A histidine stood at one end of the site, beside a helical surface of leucines, valines and methionines with acidic residues along its rim. The target was a co-chaperone DjlA N-terminal domain-containing protein from Burkholderiales.

Its sequence was: MRHYPRNSPQAAGRILALALLSDGHLSKRELDMLDRLDAHVQLGLGRTELHTVVHGFCEDLLSSMHLSWGDACQVDQATLAALMADIDDPALRRTLLQLCLAIVEADDHVAEGESVMLMAAVDHWGLHRDMLPA

The starting design, a 92-residue minibinder, was: MHVTKRAKRFARIALTTYRRFSRKVPGDPAAERRVATLFAALLYAALFLQAEDPSDPMNKDDRRALARFIELFLAGDFEGYFDYVERVVRSN

Predicted complex (target, then binder):
């Protein structure tokens, strides 16, 4: 798994790639969805740069391990923890959650990758704790 | 109950997706709990982000629903959680 600086646009782009992952790859449909949402603008990337990050993530997963198919959470927990740890800026976390939910709204269903990303946000970002009164 | 249309939409998406994924793991309580946790997290994220969006503000019923979802999630009562999701979907 290649390394990006913490809170970098590329590290954030990988979280978005995680949310769109289906059976170990992303299709043209998912890339077109990112373009329609202007996801690259919201992350501070060029359109082609975001696509490169997404493709690079898929390459890194394939080269680093064999992914299981058909399970609800296919990316191993150590990899998932590392990806989520690279984003600790609250504003960037909110942007990523907004993008994930926009994809869910556009598709009118939750894909496996989006469920993995949302659960990781609960587990590693404490999403549910942010909803509680202080 | 008169939650916003957006809250109802996310509740419907969560319920439909939960039912679809639950069919893939029948008779395995641990797997069913994990699936329920995933879709509880979806509704928490959707309602939390809606609460912070001034262009689509939560009404009183949305806030009450969110408080109930948090309560059921923290209690680990996912059967009750998705029963309540169904009430939200059917609300006017």
């Amino acid at each position: 798994m290649r390394h990006y600086p913490r809170n970098s646009p590329q590290a954030a782009g990988r979280i978005l790639a995680l949310a769109l992952l289906s059976d170990g790859h992303l299709s043209k449909r998912e890339l077109d969805m990112l373009d329609r949402l202007d996801a690259h603008v919201q992350l501070g990337l060029g359109r082609t740069e975001l696509h490169t990050v997404v493709h690079g993530f898929c390459e890194d997963l394939l080269s680093s391990m064999h992914l299981s198919w058909g399970d609800a959470c296919q990316v191993d927990q150590a990899t998932l923890a590392a990806l989520m740890a690279d984003i600790d800026d609250p504003a960037l976390r909110r942007t990523l959650l907004q993008l994930c939910l926009a994809i869910v709204e556009a598709d009118d269903h939750v894909a496996e990758g989006e469920s993995v990303m949302l659960m990781a946000a609960v587990d590693h970002w404490g999403l549910h704790r942010d909803m509680l009164p202080a | 109950m008169h939650v916003t249309k957006r809250a109802k939409r996310f509740a419907r998406i969560a319920l439909t997706t939960y039912r679809r994924f639950s069919r893939k793991v029948p008779g395995d309580p641990a797997a069913e709990r994990r699936v329920a946790t995933l879709f509880a997290a979806l509704l928490y994220a959707a309602l939390f982000l809606q609460a912070e969006d001034p262009s689509d503000p939560m009404n009183k019923d949305d806030r009450r629903a969110l408080a109930r979802f948090i309560e059921l999630f923290l209690a680990g009562d996912f059967e009750g959680y998705f029963d309540y999701v169904e009430r939200v979907v059917r609300s006017n």

All the structures and binding effects here came from calculation, not from experiment. Each step changed the best design so far, so changed residues are always the binder's, and their contact partners the target's.

We began with Thr17Ile+Leu38Tyr. Thr17, on helix 1, rested on target Val110, and Leu38, on helix 2, on Ser115 and Met119. Predicted affinity was lower, and the binder could not be placed reliably. Perhaps the larger side chains crowded the interface.

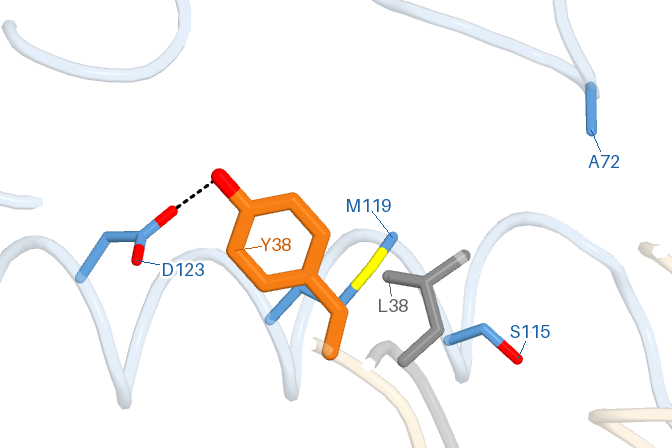
Leu38Tyr is shown near target Ser115, Met119 and Asp123, with the old side chain gray, the new one orange and target residues blue. Throughout, dashed lines are the polar contacts of just the one model drawn; only those that persist from model to model count as bonds in the text.

Next came Phe48Ile+Glu52Asp, on helix 2, where the phenylalanine lay against Met131 and the glutamate grazed Arg94. Predicted affinity was about the same, so we kept the start. Ile48 had no stable partner and Asp52 still grazed Arg94, suggesting that the ring's contact mattered little.

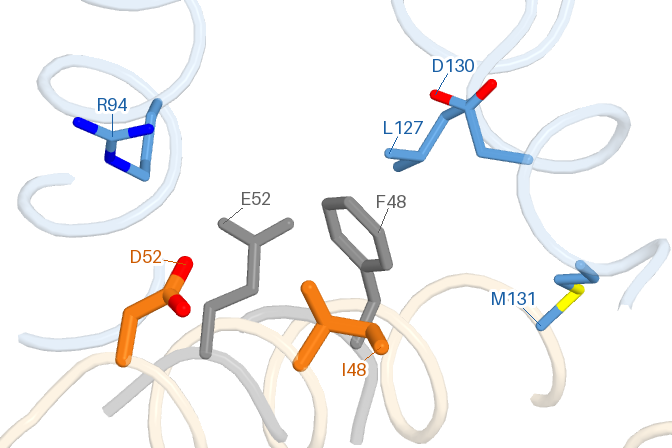
Phe48Ile+Glu52Asp appears with target Arg94 and Met131.

Thr17His+Ala41Asp replaced the threonine on Val110 and a helix 2 alanine that brushed Leu118, Val122 and Leu127. This lowered predicted affinity and left the pose uncertain. A charge among those hydrophobic residues may have been costly.

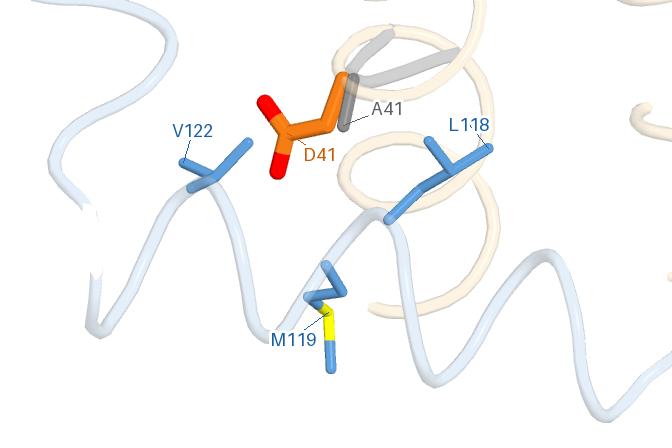
Ala41Asp is overlaid on the earlier pose, near target Leu118 and Val122.

In Leu49Ile+Phe73Ile, the helix 2 leucine had touched Gln98 and Leu101, and the helix 3 phenylalanine our histidine, target His128. Predicted affinity fell, and no dependable pose emerged. Isoleucine branches close to the backbone, so shape may have mattered.

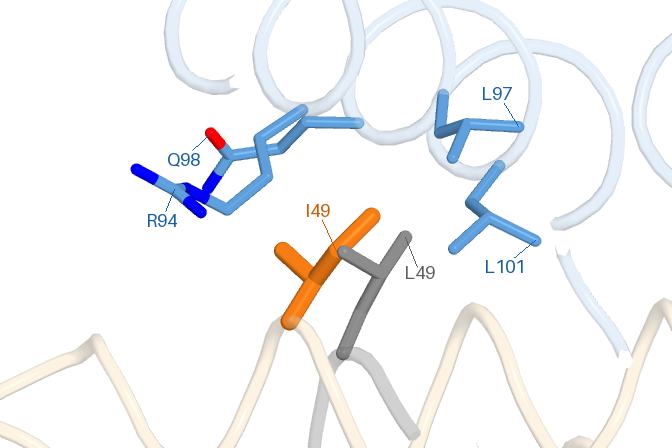
Leu49Ile appears with target Gln98 and Leu101.

Phe10Ser+Tyr44Ile replaced a helix 1 ring lying on Leu101 and Glu105, and a helix 2 ring on His128 and Met131. The result was lower predicted affinity, without a clear placement, plausibly because too much packing surface had gone.

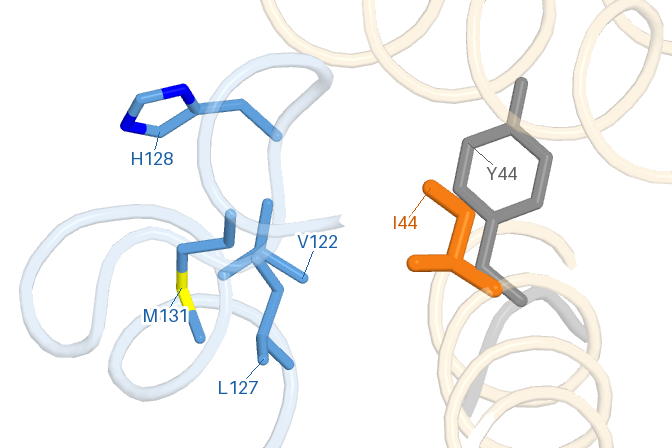
Tyr44Ile appears with target His128 and Met131.

Phe10Asp+Phe21Glu changed that same ring on Leu101 and Glu105, plus another on helix 1 that skimmed Ser115. Predicted affinity was lower and the pose unresolved. Asp10 would have set a negative charge near target Glu105, a possible source of repulsion.

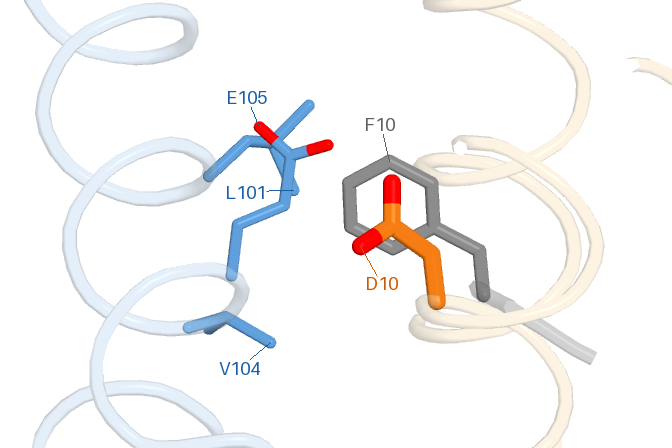
Phe10Asp is overlaid on the earlier pose, near target Leu101 and Glu105.

Then came Arg20Gln+Phe21Gln. The arginine had hydrogen-bonded to the Val110 backbone, while the phenylalanine hardly reached Ser115. Predicted affinity was higher, and we carried both changes forward. In a shifted pose, Gln20 kept the backbone bond and added one to Ser115, while Gln21 bonded to Glu112 and Ser115 and leaned on Met119. The amides seemed to suit this polar patch, even though binder Arg9 lost its bonds to Glu105 and Asp108.

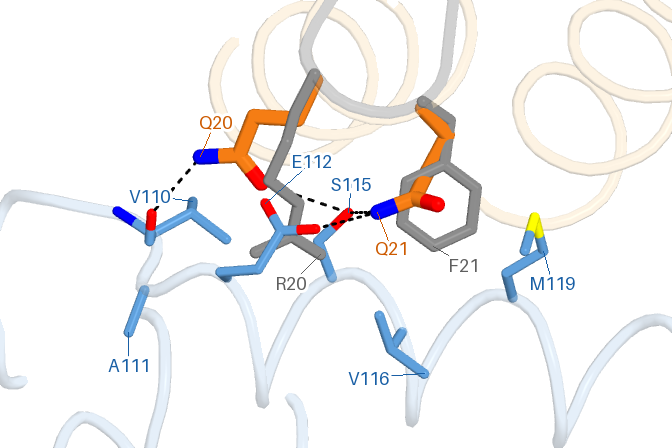
Arg20Gln+Phe21Gln appears with target Val110, Glu112 and Ser115, the old binder overlaid on the new pose.

Phe10Trp+Phe73His exchanged the ring on Leu101 and Glu105, and one now just brushing Leu132. Predicted affinity dropped. Trp10 added Val104 to those contacts and His73 grazed His128, but the binder shifted, restoring Arg9's bonds while losing contacts with Val110 and Ser115. The larger ring may have displaced helix 1.

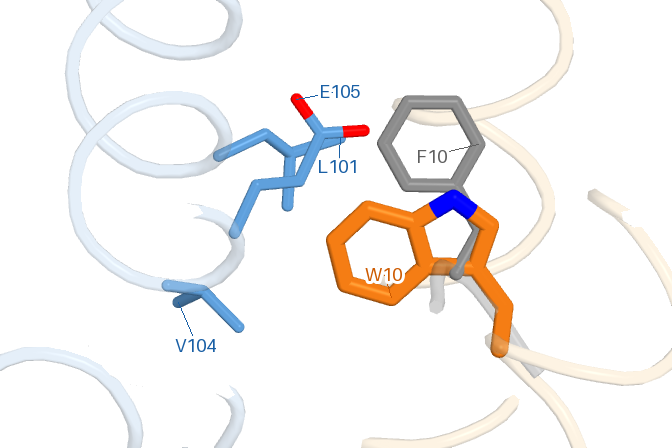
Phe10Trp appears with target Leu101, Val104 and Glu105.

With Ile13Pro+Leu42Ser, we changed a helix 1 residue lying on Val104 and Val110, and a helix 2 residue on Leu118 and Val122. Predicted affinity was far lower, with no trustworthy pose. Proline disrupts helices and serine offers little hydrophobic surface, so either could have been responsible.

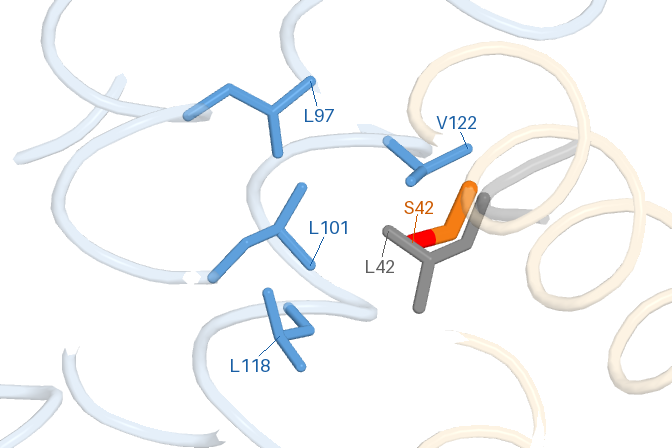
Leu42Ser is overlaid on the earlier pose, near target Leu118 and Val122.

The next step was Ala41Glu+Leu74Arg. Ala41 now sat against His128, and Leu74, on helix 3, had no lasting partner. Predicted affinity rose, making this the best design so far. Glu41 kept the packing and hydrogen-bonded to His128, whose ring can donate a hydrogen bond to a carboxylate. Arg74 found no stable contact, so the glutamate was the likelier contributor, though it was not tested alone.

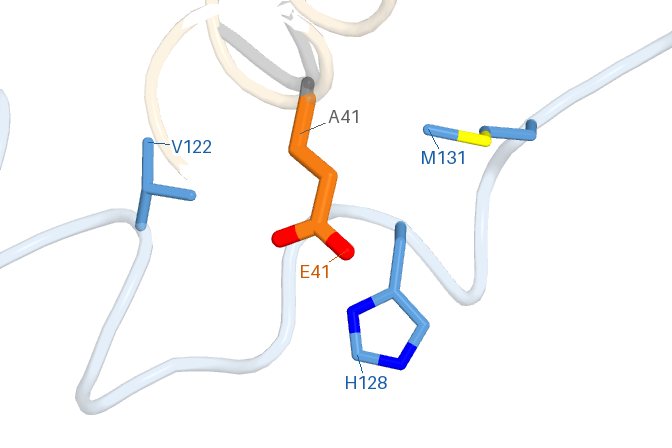
Ala41Glu appears with target Val122, His128 and Met131.

Arg6His+Phe10Glu altered helix 1's salt bridge to Glu105 and the ring on Leu101 and Glu105. Much lower predicted affinity followed, and the placement was uncertain. Removing a positive charge and adding a negative one probably suited target Glu105 poorly.

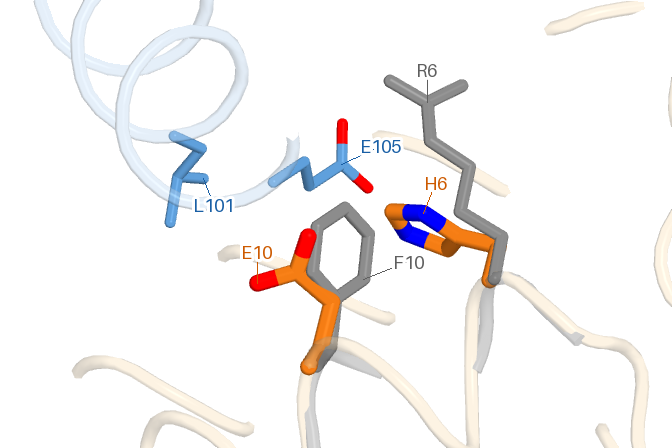
Arg6His+Phe10Glu is overlaid on the earlier pose, near target Leu101 and Glu105.

In Thr16Gly+Thr17Asn, the threonines had rested on Val110 and Ser115, respectively. Predicted affinity fell sharply, leaving no reliable pose. Both methyl groups were gone, and glycine may also have loosened helix 1.

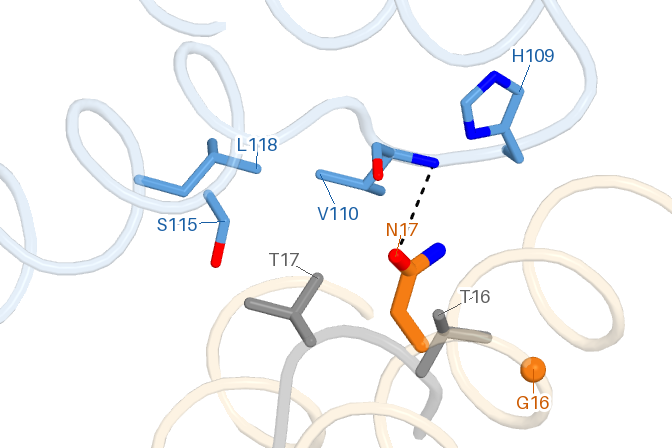
Thr16Gly+Thr17Asn appears with target Val110 and Ser115.

Glu41Thr+Ala67Leu changed the glutamate bonded to His128 and a helix 3 alanine without a regular partner. Predicted affinity was far lower. Thr41 lay on Leu118 instead, Leu67 stayed unengaged, and helix 1 traded contacts at Val110 and Ser115 for others at Glu105 and Asp108. Losing the histidine bond may have let the binder slide.

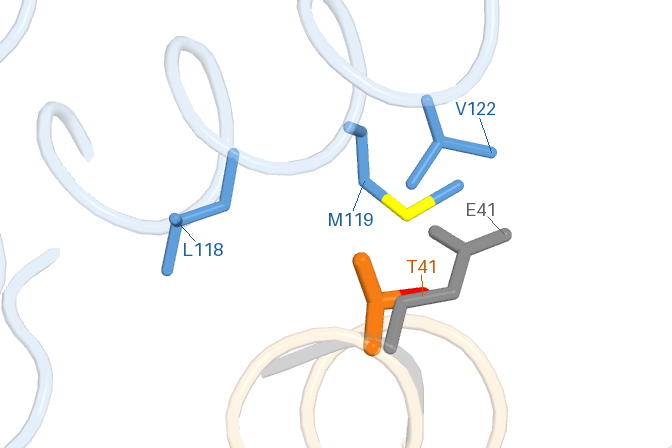
Glu41Thr appears with target Leu118 and Val122, the old binder overlaid on the new pose.

For Leu38Tyr+Phe73Leu, the old leucine touched Met119, Val122 and Asp123, while the phenylalanine held no consistent contact. This gave much lower predicted affinity and an unsettled pose. Tyrosine again looked too bulky for position 38, although neither step isolated it.

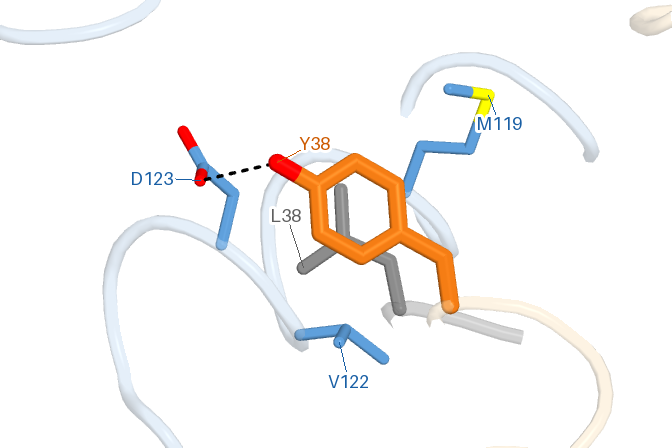
Leu38Tyr appears with target Met119, Val122 and Asp123.

Tyr44Ile+Phe73Tyr changed that same unengaged phenylalanine, along with a tyrosine that bonded to the Met131 backbone and lay on Met131 and Leu132. Predicted affinity came out higher, and both changes stayed. Ile44 and Tyr73 met Leu132, as did binder Ile70, and Tyr73 hydrogen-bonded to His128. Binder Arg9 also gained a salt bridge to Glu105. The smaller isoleucine may have made room for the new tyrosine, a partner it had lacked when tried with Phe10Ser.

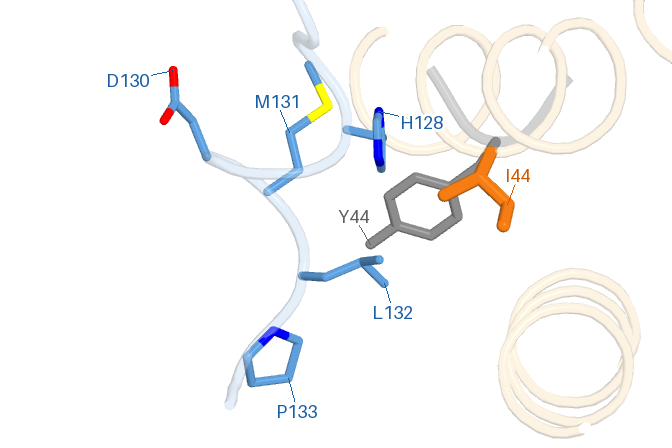
Tyr44Ile appears with target His128, Met131 and Leu132.

Gln20Tyr+Glu41Asn replaced the glutamine bonded to Val110 and Ser115, and the glutamate bonded to His128. Predicted affinity dropped steeply. Tyr20 bonded to Glu112 instead, and Asn41 merely rested on His128. Binder Gln21, Glu52 and Tyr73 lost their links to Glu112, Arg94 and His128, respectively, suggesting that several polar networks had suffered together.

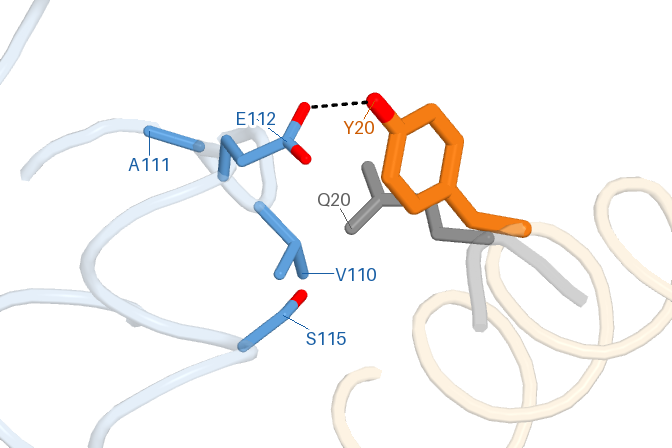
Gln20Tyr appears with target Val110, Glu112 and Ser115.

Lys24Met+Glu41Asp took in helix 1's salt bridge to Glu112 and, again, the glutamate on His128. Predicted affinity was lower. Met24 only grazed Glu112, and although Asp41 still bonded to His128, binder Tyr73 no longer did, and Gln21 lost its Glu112 bond. The missing positive charge, the shorter acid, or both could have been the cause.

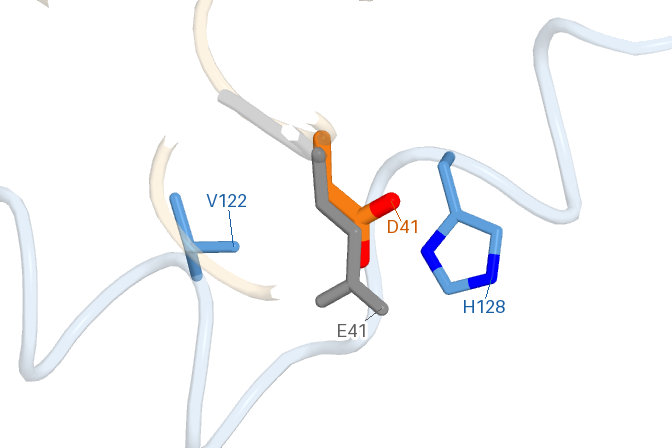
Glu41Asp appears with target Val122 and His128.

In Gln21Glu+Phe39Ala, the glutamine had bonded to Glu112 and Ser115, and both it and the helix 2 phenylalanine had touched Met119. Predicted affinity was higher, and we kept the pair. Glu21 bonded to Ser115 and lay along Ser115, Val116 and Met119. Ala39 scarcely reached Met119, but binder Thr17 and Val35 now met it, and Ile13 gained Val110. Removing the ring may have allowed closer packing, outweighing the like charges of binder Glu21 and target Glu112.

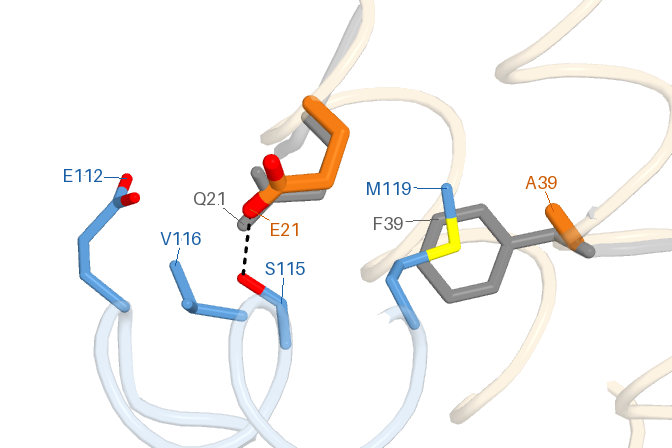
Gln21Glu+Phe39Ala appears with target Glu112, Ser115, Val116 and Met119.

That design was the best overall, with far higher predicted affinity than the start. It carried Arg20Gln+Phe21Glu+Phe39Ala+Ala41Glu+Tyr44Ile+Phe73Tyr+Leu74Arg.

Its sequence was: MHVTKRAKRFARIALTTYRQESRKVPGDPAAERRVATLAAELLIAALFLQAEDPSDPMNKDDRRALARFIELYRAGDFEGYFDYVERVVRSN

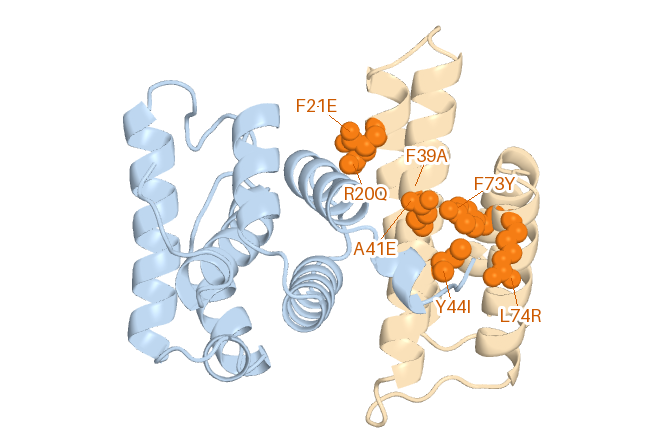
The final complex is shown with the target pale blue, the binder pale orange and side chains differing from the start as orange spheres.

So what did this target want? Since changes came in pairs, preferences at single positions remained inferences. The predictions favored a hydrophobic center, with binder Phe10 on target Leu101, Ile13 on Val104 and Val110, and Leu38 and Leu42 across Leu118, Met119 and Val122. Beside it they favored threonines at binder positions 16 and 17, and a small residue at 39 paired with Glu21.

At the rim, they favored positive binder residues at 6, 9 and 24 facing target Glu105 and Glu112, with glutamine at 20 and glutamine or glutamate at 21 bonding to Ser115. Around target His128 and Leu132, they preferred binder Glu41, Ile44 and Tyr73 together. They argued against acids, serine or tryptophan at 10, proline or glycine within helix 1, tyrosine at 20 or 38, serine at 42, and shortening the glutamate that reached the histidine.